# Shaping an antibody against a plasmid stabilization protein

A phenylalanine on a helix, ringed by loops from both antibody chains, is the landmark of this site. The target is a plasmid stabilization protein from Bacteroidota, and the binder is an antibody Fv.

Target sequence: MGKKIIWSSNALEQLEDIHFYILFESKSIQVADKVVDKIFDSTEILKSKPEIYKLDPKKDNNDGSFRVYFVYDYMISYRITPENIQILRIRHTSRKPKNF

Starting Fv: VH: QVQLVESGGGVVRPGRSLRLSCAASGFTFSDYYMNWVRQAPGKGLEWVAYIRRSGKIAYYRDSVKGRFTISRDDSKNTLYLQMNSLRTEDTAVYYCARVHYFLLDDGSPGWRIDVWGLGTTVTVSS VL: DIVMTQSPLSLSVTPGEPASISCRSSQSLLDSFGNYMLDWYLQKPGHSPQLLIYLASNRASGVPDRFSGSGSGTEYTLKISRVEAEDVGVYYCMQKRKPPLTFGQGTKLEIK

Predicted starting complex, target first:
């Protein structure tokens, strides 16, 4: 029995920003779509193996539910709840913040 | 010659389901993101959902999340909207709309909704 | 959600005269590339919407030169330099800076 994946509005917004950034850098919508699809598909394993990735080291008082992993240079932060896997944030590991 | 034609609207009671279709022609459907936008009688435009080219990633307005599902079948050049648990506030004309991605002269990315369908009417009433 | 507020909601114009429609957003629509994520649509009576202006100031294909868009940040304006009978309808602004995509309430343009 797998958990349901729930994307936060923040994570969805960040996914859109990533898509636009890759489109700008690569000049290819095909490349931008592939990167975003890879990030999205990476969450599938969490339905059956929610604890596969390491604890988020920056989360104070982490009860084991806050975790992180990487796809390409993007860090995906998620939280395990009794019913769901919540995708919280997606951030590039070496880029300056996109929000101005 | 680019054309979007919606179908599947009708009159239903609250709590029932409908499936809208949008038939696309005159362009390579698989190259485009697609939207559903609705307009209640005498009211303005309201975005409902959009779907990326792969069909895997979709975005919804909060009021329809969990009840509506946007999907696409690129082999049939068709966009769908499955509407479950319909409410009276879902009464509207539903338009499908095509998204065009482009690069501006300075190389920055952009997109726009460039083609709208004819609309199909959904009426939810007791 | 980004709230879009249009003014006026109704506009009556003598043919040949200019018209101006304002749109205000509750947050900046500037993206990280310096573009303003604001589009304008016209819905003529009995028709589906059609794109007029994208990214605040770019005219869509086939849109006459009398239509122009401007603005930045949270304030945007659509101008029609000389209103013609075919310009009758409801004008909507739409923000696309972030989901959910949101429209203004609409501005109905009529001919006096």
């Amino acid at each position: 029995m797998g958990k349901k994946i729930i994307w936060s509005s923040n994570a969805l917004e960040q996914l859109e920003d990533i898509h636009f950034y890759i489109l700008f850098e690569s000049k290819s919508i095909q490349v931008a779509d592939k990167v975003v699809d890879k990030i999205f598909d990476s969450t599938e394993i969490l339905k059956s193996k929610p604890e596969i990735y390491k604890l988020d080291p920056k989360k104070d008082n982490n009860d084991g539910s806050f975790r992180v992993y990487f796809v390409y240079d993007y860090m995906i932060s998620y939280r395990i709840t009794p019913e769901n896997i919540q995708i919280l944030r997606i951030r590039h590991t070496s880029r300056k913040p996109k929000n101005f | 010659q680019v054309q979007l034609v919606e179908s599947g609207g009708g009159v239903v009671r609250p709590g029932r389901s409908l499936r809208l279709s949008c038939a696309a022609s005159g362009f390579t459907f698989s190259d485009y993101y697609m939207n559903w936008v609705r307009q209640a009688p005498g009211k303005g435009l309201e975005w409902v959902a959009y779907i990326r080219r792969s069909g895997k990633i979709a975005y919804y307005r909060d009021s329809v999340k969990g009840r509506f599902t946007i999907s696409r079948d690129d082999s049939k050049n068709t966009l769908y909207l499955q509407m479950n648990s319909l409410r009276t506030e879902d009464t509207a004309v539903y338009y499908c709309a095509r998204v065009h991605y482009f690069l501006l002269d300075d190389g920055s990315p952009g997109w726009r909704i460039d083609v709208w369908g004819l609309g199909t009417t959904v009426t939810v009433s007791s | 959600d980004i709230v879009m507020t249009q003014s006026p909601l109704s506009l009556s114009v003598t043919p040949g005269e200019p018209a101006s429609i304002s749109c205000r957003s509750s947050q900046s629509l500037l993206d990280s590339f310096g573009n303003y994520m604001l589009d304008w649509y016209l819905q003529k009576p009995g028709h589906s919407p059609q794109l007029l202006i994208y990214l605040a100031s770019n005219r869509a294909s086939g849109v006459p030169d009398r239509f122009s868009g401007s603005g930045s940040g949270t304030e945007y304006t659509l101008k029609i330099s000389r209103v013609e009978a075919e310009d009758v309808g409801v004008y909507y602004c739409m923000q696309k800076r972030k989901p959910p995509l949101t429209f203004g309430q609409g501005t109905k343009l009529e001919i006096k």

That phenylalanine is F20, which forms a hydrophobic patch with L23 and F24. The site also includes H19 and the acidic E13, E16, D33, D37 and D41. Antibody residues are marked HC (heavy chain) or LC (light chain), and unmarked residues are the target's. Numbering is sequential along each chain and follows no antibody scheme.

All structures and effects here come from computation, with none measured by experiment. Each step makes one or more swaps in the template, the best design so far, and they are kept only if the result scores above it.

## 1. HC Y33R/Y59L and LC K98N

Q: What happens with HC Y33R/Y59L and LC K98N together?

A: Predicted affinity is far lower. In the template, HC Y33 in CDR-H1 hydrogen-bonds to H19 and D33, HC Y59 in CDR-H2 lies against L12 and hydrogen-bonds to E16, and LC K98 in CDR-L3 rests on E13. The variant cannot be placed reliably on the target, and no single swap can be blamed.

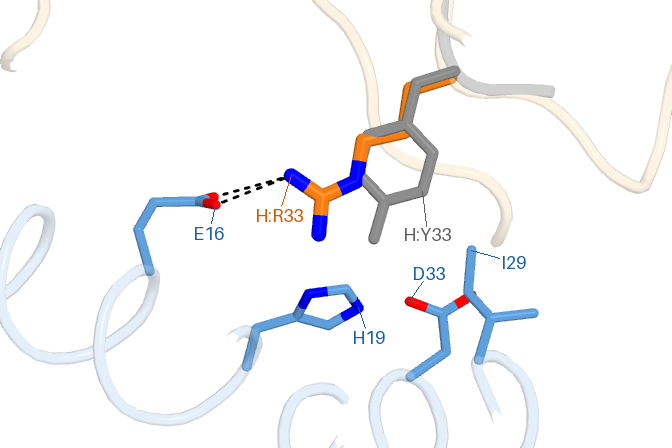
HC Y33R near target E16, H19, I29 and D33, with the old side chain gray, the new one orange and target residues blue. Dashes in these pictures mark polar contacts in a single prediction; the discussion ignores those that don't recur across predictions.

## 2. LC P99F

Q: What does LC P99F do in CDR-L3?

A: It is predicted to strengthen binding and joins the template. The proline has no lasting contact with the target, whereas phenylalanine reaches E16. The ring probably adds buried surface along the glutamate's carbon stem. Elsewhere, HC Y33 gains contact with I29.

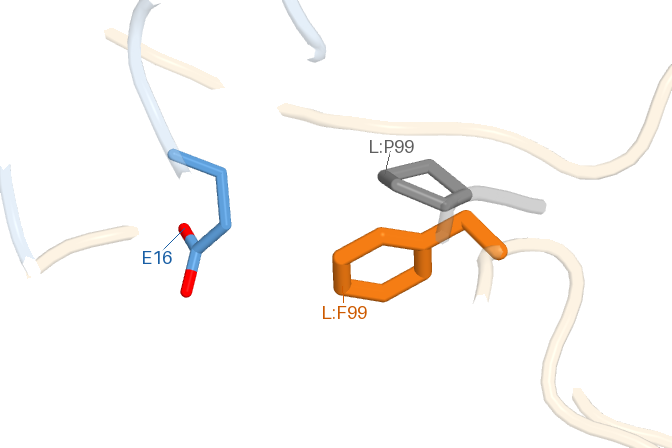
LC P99F beside target E16.

## 3. HC Y33A/Y59K/G107N

Q: How does HC Y33A/Y59K/G107N compare with the template?

A: It scores below it. HC A33 gives up the tyrosine's hydrogen bonds to H19 and D33 and its packing against H19 and I29. HC K59 only grazes L12, where the tyrosine sat firmly. In CDR-H3, HC N107 gains contact with K27, but the missing rings appear to outweigh this and other gains.

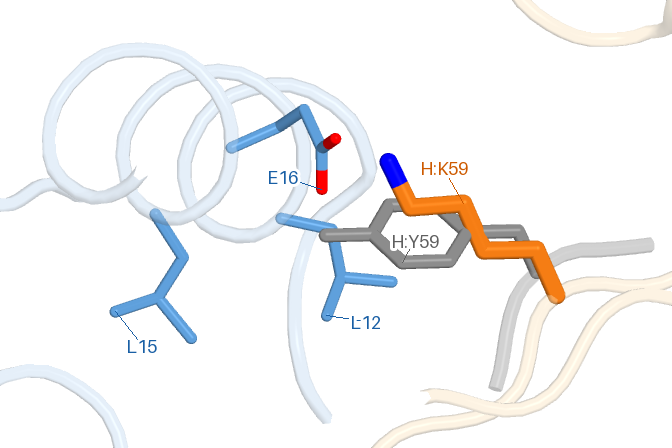
HC Y59K with target L12, L15 and E16.

## 4. LC F33R

Q: What follows when LC F33R puts a charge in CDR-L1?

A: The swap is predicted to weaken binding greatly. LC F33 lies against F20 and F24, and the arginine variant yields no trustworthy model of the complex. A charged group is probably costly to bury against these rings.

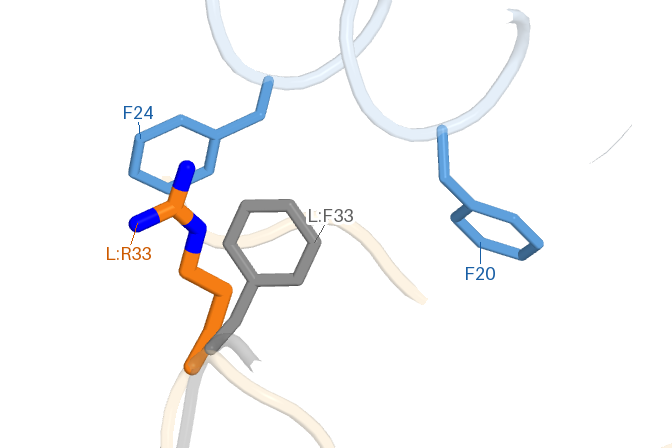
LC F33R with target F20 and F24.

## 5. HC K56F/L103H and LC F33L

Q: How do HC K56F/L103H and LC F33L fare together?

A: They score far below the template. HC F56 in CDR-H2 still meets F40 but cannot form the lysine's salt bridge to D41. HC H103 in CDR-H3 keeps K27 and loses the hydrophobic contact with L23. LC L33 still touches F20 and F24, though without a ring. Any of these changes could contribute.

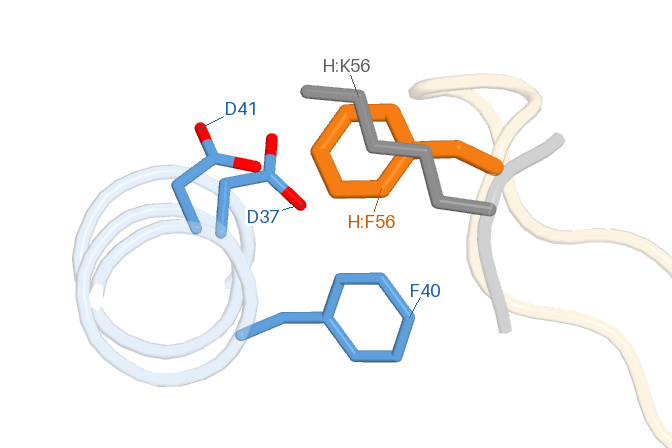
HC K56F with target D37, F40 and D41.

## 6. LC M37F

Q: Does LC M37F in CDR-L1 make a difference?

A: Predicted affinity is about the same, so methionine stays. Both side chains rest against F20, and an aromatic ring here seems to offer nothing beyond the existing hydrophobic contact.

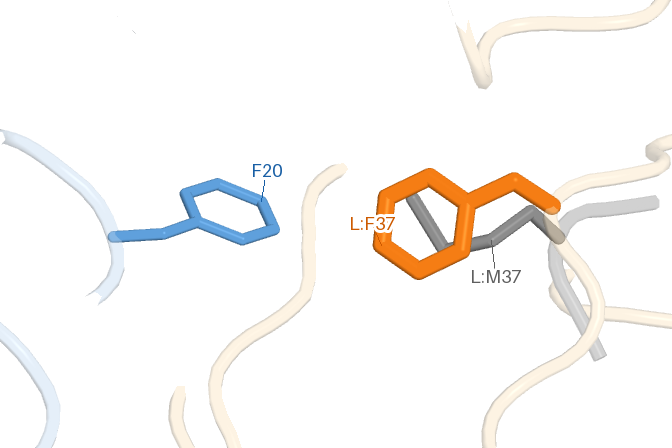
LC M37F beside target F20.

## 7. LC K98H

Q: What is the effect of LC K98H in CDR-L3?

A: Predicted affinity is higher, and the swap is carried forward. In the current template, lysine has no stable hold on the target. Histidine both lies against E13 and hydrogen-bonds to it, perhaps because its compact ring positions a donor better than a flexible chain does.

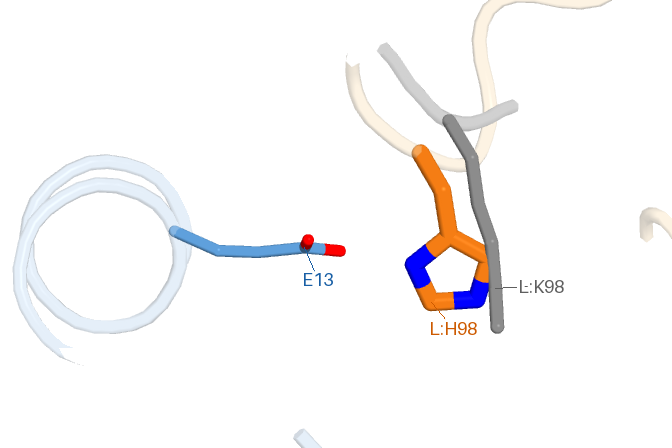
LC K98H beside target E13.

## 8. LC F33L

Q: What does LC F33L do by itself?

A: It scores below the template. Leucine keeps contact with F20 and F24, but LC M37 loses F20 and HC Y33 loses its packing against H19. Hydrophobicity alone seems insufficient here, and a flat ring may fit the aromatic patch better.

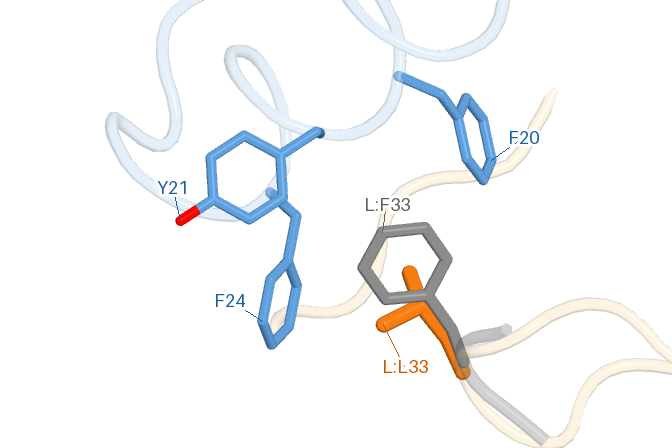
LC F33L with target F20, Y21 and F24.

## 9. HC S54L

Q: How does HC S54L in CDR-H2 turn out?

A: It is predicted to weaken binding. Serine hydrogen-bonds to D37, while leucine merely brushes it. The likely cost is leaving that carboxylate with a nonpolar neighbour in place of a hydroxyl.

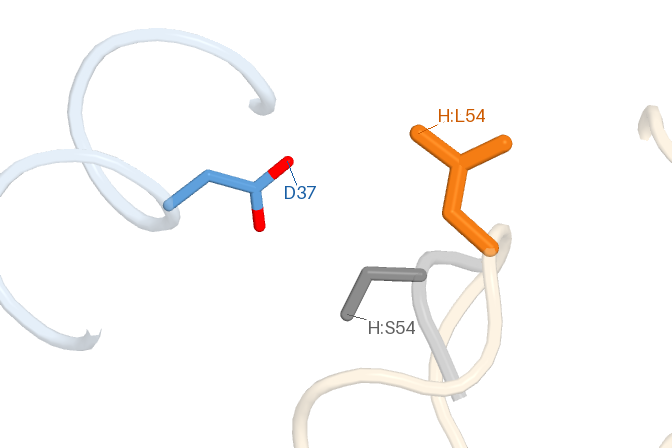
HC S54L beside target D37.

## 10. HC W111Y

Q: What comes of HC W111Y in CDR-H3?

A: It scores about level with the template and is not kept. Tyrosine meets F20 as tryptophan does, suggesting that this contact does not need the larger ring system.

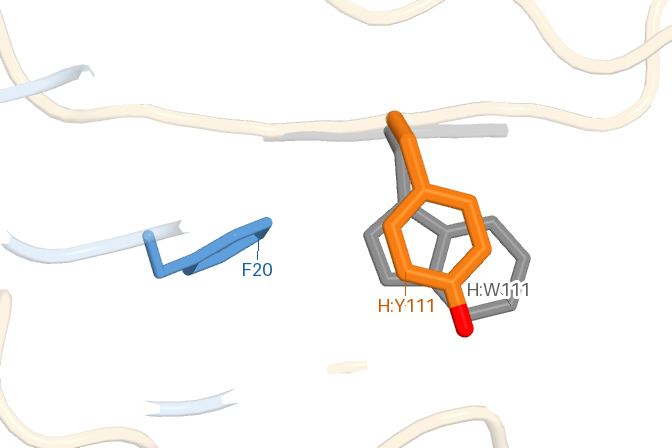
HC W111Y beside target F20.

## 11. HC Y33H/K56R and LC M37F

Q: What happens when HC Y33H/K56R accompanies LC M37F?

A: Predicted affinity is much lower. HC R56 preserves the F40 contact and the D41 salt bridge, and LC F37, neutral in step 6, still meets F20. HC H33 loses the hydrogen bonds to H19 and D33 and hardly reaches either. That makes it the main suspect, although this step does not isolate it.

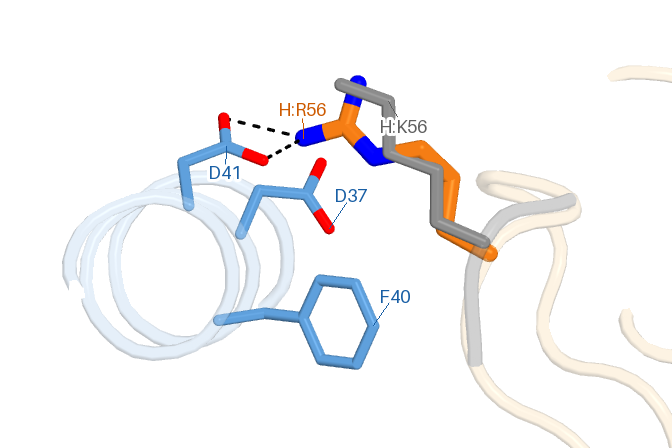
HC K56R with target D37, F40 and D41.

## 12. HC W111L and LC D31S/N35V

Q: How does HC W111L fare alongside LC D31S/N35V?

A: The combination scores above the template and replaces it. HC L111 keeps the contact with F20. In CDR-L1, LC D31 only skims F20, and neither LC S31 nor either residue at LC position 35 holds a steady contact.

Elsewhere, LC F33 gains Y21 and HC Y33 settles against D33, while HC Y101 loses I29 and the HC G107 backbone loses its hydrogen bond to K27. The benefit may come from the loops resettling, but the contacts do not clearly explain it or single out one swap.

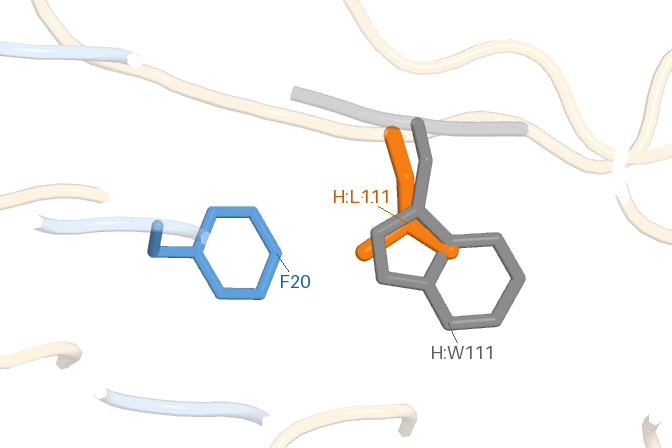
HC W111L beside target F20.

## 13. HC Y33H

Q: What does HC Y33H do alone?

A: It is predicted to weaken binding sharply. Tyrosine hydrogen-bonds to H19 and D33 and nestles against both, as well as I29. Histidine makes only glancing contact with H19 and D33, probably because it is too short to stand in for the hydroxyl. This supports the suspicion from step 11.

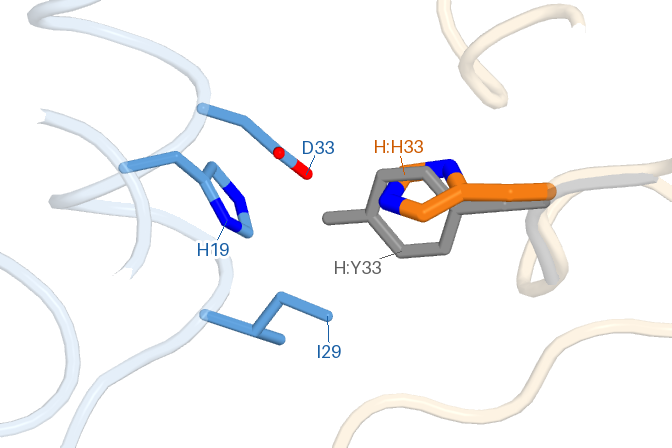
HC Y33H with target H19, I29 and D33.

## 14. HC Y59A/L103F/G107D

Q: Where does HC Y59A/L103F/G107D land?

A: It scores far below the template. HC A59 loses the tyrosine's packing against L12 and its hydrogen bond to that residue's backbone. HC F103 retains L23 and K27, and HC D107 leans on K27. The unchanged HC R52 in CDR-H2 also loses its hold on H19 and its salt bridge to D33. Disruption of CDR-H2 is a plausible cause, though the swaps cannot be separated.

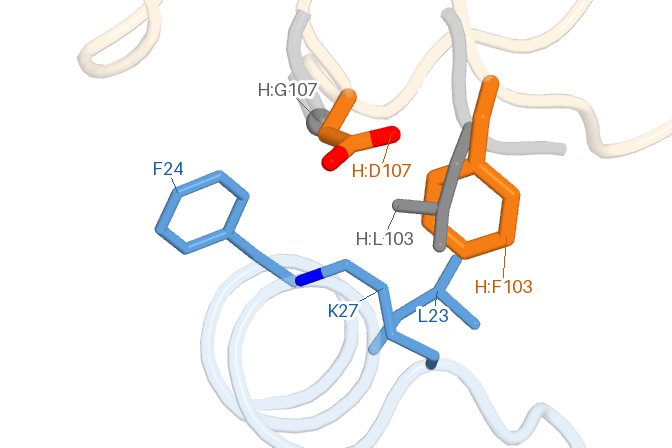
HC L103F/G107D with target L23, F24 and K27.

## 15. HC Y33R/G110D and LC F33N

Q: What results from HC Y33R/G110D with LC F33N?

A: Predicted affinity is far lower, and no dependable bound arrangement emerges. The swaps remove the tyrosine bridging H19 and D33 and the ring covering F20, Y21 and F24. They also put a charge in CDR-H3 where glycine grazes F20. Each could plausibly hurt.

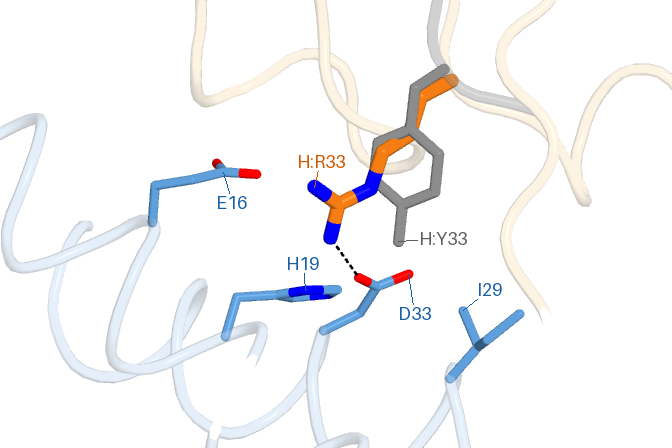
HC Y33R with target E16, H19, I29 and D33.

## 16. HC H100Q

Q: Does HC H100Q in CDR-H3 shift the prediction?

A: Predicted affinity is essentially unchanged, and histidine stays. Neither side chain engages the target steadily, which may explain the indifference, even though HC Y33 loses some packing.

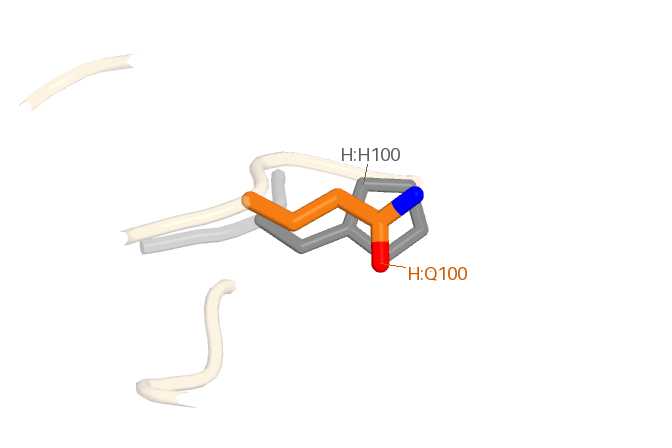
HC H100Q, with no target residue near enough to be drawn.

## 17. HC Y33H and LC F33Q/R97A

Q: How does HC Y33H combine with LC F33Q/R97A?

A: The variant scores far below the template and has no reliable placement. HC Y33H is already costly alone, and LC F33Q replaces the ring at the aromatic patch with a polar amide. LC R97 in CDR-L3 only brushes E13 and D17, so its share is unclear.

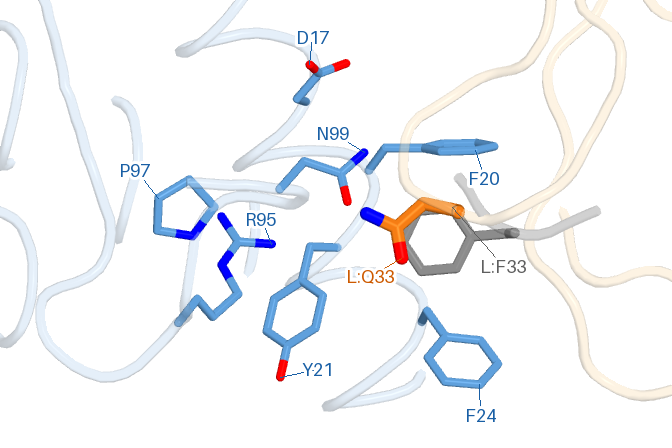
LC F33Q with nearby target residues, including D17, F20, Y21 and F24.

## 18. LC F33W

Q: What does a larger ring do in LC F33W?

A: Predicted affinity is lower, so phenylalanine stays. Tryptophan meets the same F20, Y21 and F24, while HC Y33 loses its packing against D33 and HC Y101 regains I29. The extra bulk may shift the fit, but the contacts give no clear explanation.

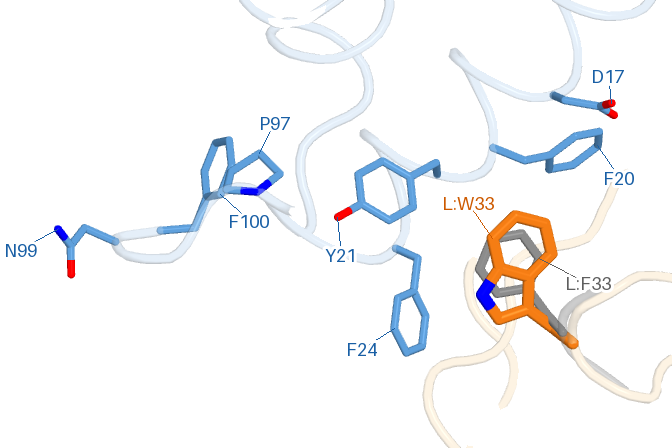
LC F33W with nearby target residues, including F20, Y21, F24 and F100.

## The resulting design

The best design is the template from step 12, carrying HC W111L and LC D31S/N35V/K98H/P99F. It scores far above the starting Fv, and its interface is predicted with moderate confidence.

Final Fv: VH: QVQLVESGGGVVRPGRSLRLSCAASGFTFSDYYMNWVRQAPGKGLEWVAYIRRSGKIAYYRDSVKGRFTISRDDSKNTLYLQMNSLRTEDTAVYYCARVHYFLLDDGSPGLRIDVWGLGTTVTVSS VL: DIVMTQSPLSLSVTPGEPASISCRSSQSLLSSFGVYMLDWYLQKPGHSPQLLIYLASNRASGVPDRFSGSGSGTEYTLKISRVEAEDVGVYYCMQKRHFPLTFGQGTKLEIK

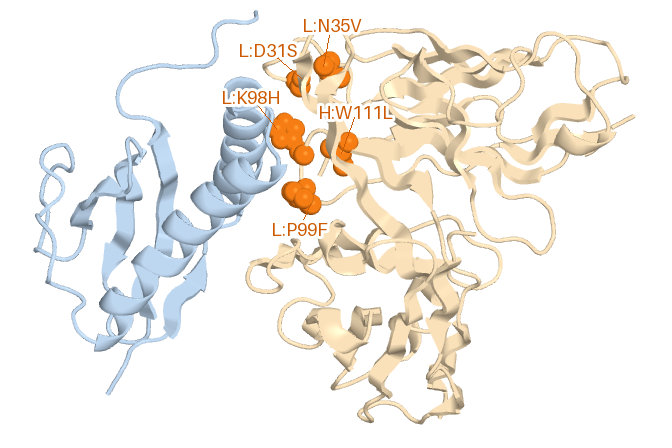
The whole final complex, with the target pale blue, the binder pale orange and side chains that differ from the start as orange spheres.

## What this target wants from a binder

The predictions most clearly favor tyrosine at HC position 33, reaching H19 and D33, and phenylalanine at LC position 33, covering F20, Y21 and F24. Other positions around F20 are more forgiving. LC position 37 accepts methionine or phenylalanine, and HC position 111 accepts tryptophan, tyrosine or, with accompanying swaps, leucine. HC Y101, HC L103 and HC P109 complete the modelled cover of this patch.

Along the acidic surface, the predictions favor hydrogen-bond donors and positive charges: HC S54 for D37, LC H98 for E13 and, judging from contacts, HC R52 and HC R53 for D33 and HC K56 for D41. A ring at LC position 99 helps, apparently by lying against E16. HC Y59 looks worth keeping against L12, though it is only ever changed alongside other swaps.

The predictions argue against shortening HC Y33, replacing the hydroxyl of HC S54 with a nonpolar group, or making LC F33 charged, aliphatic or bulkier.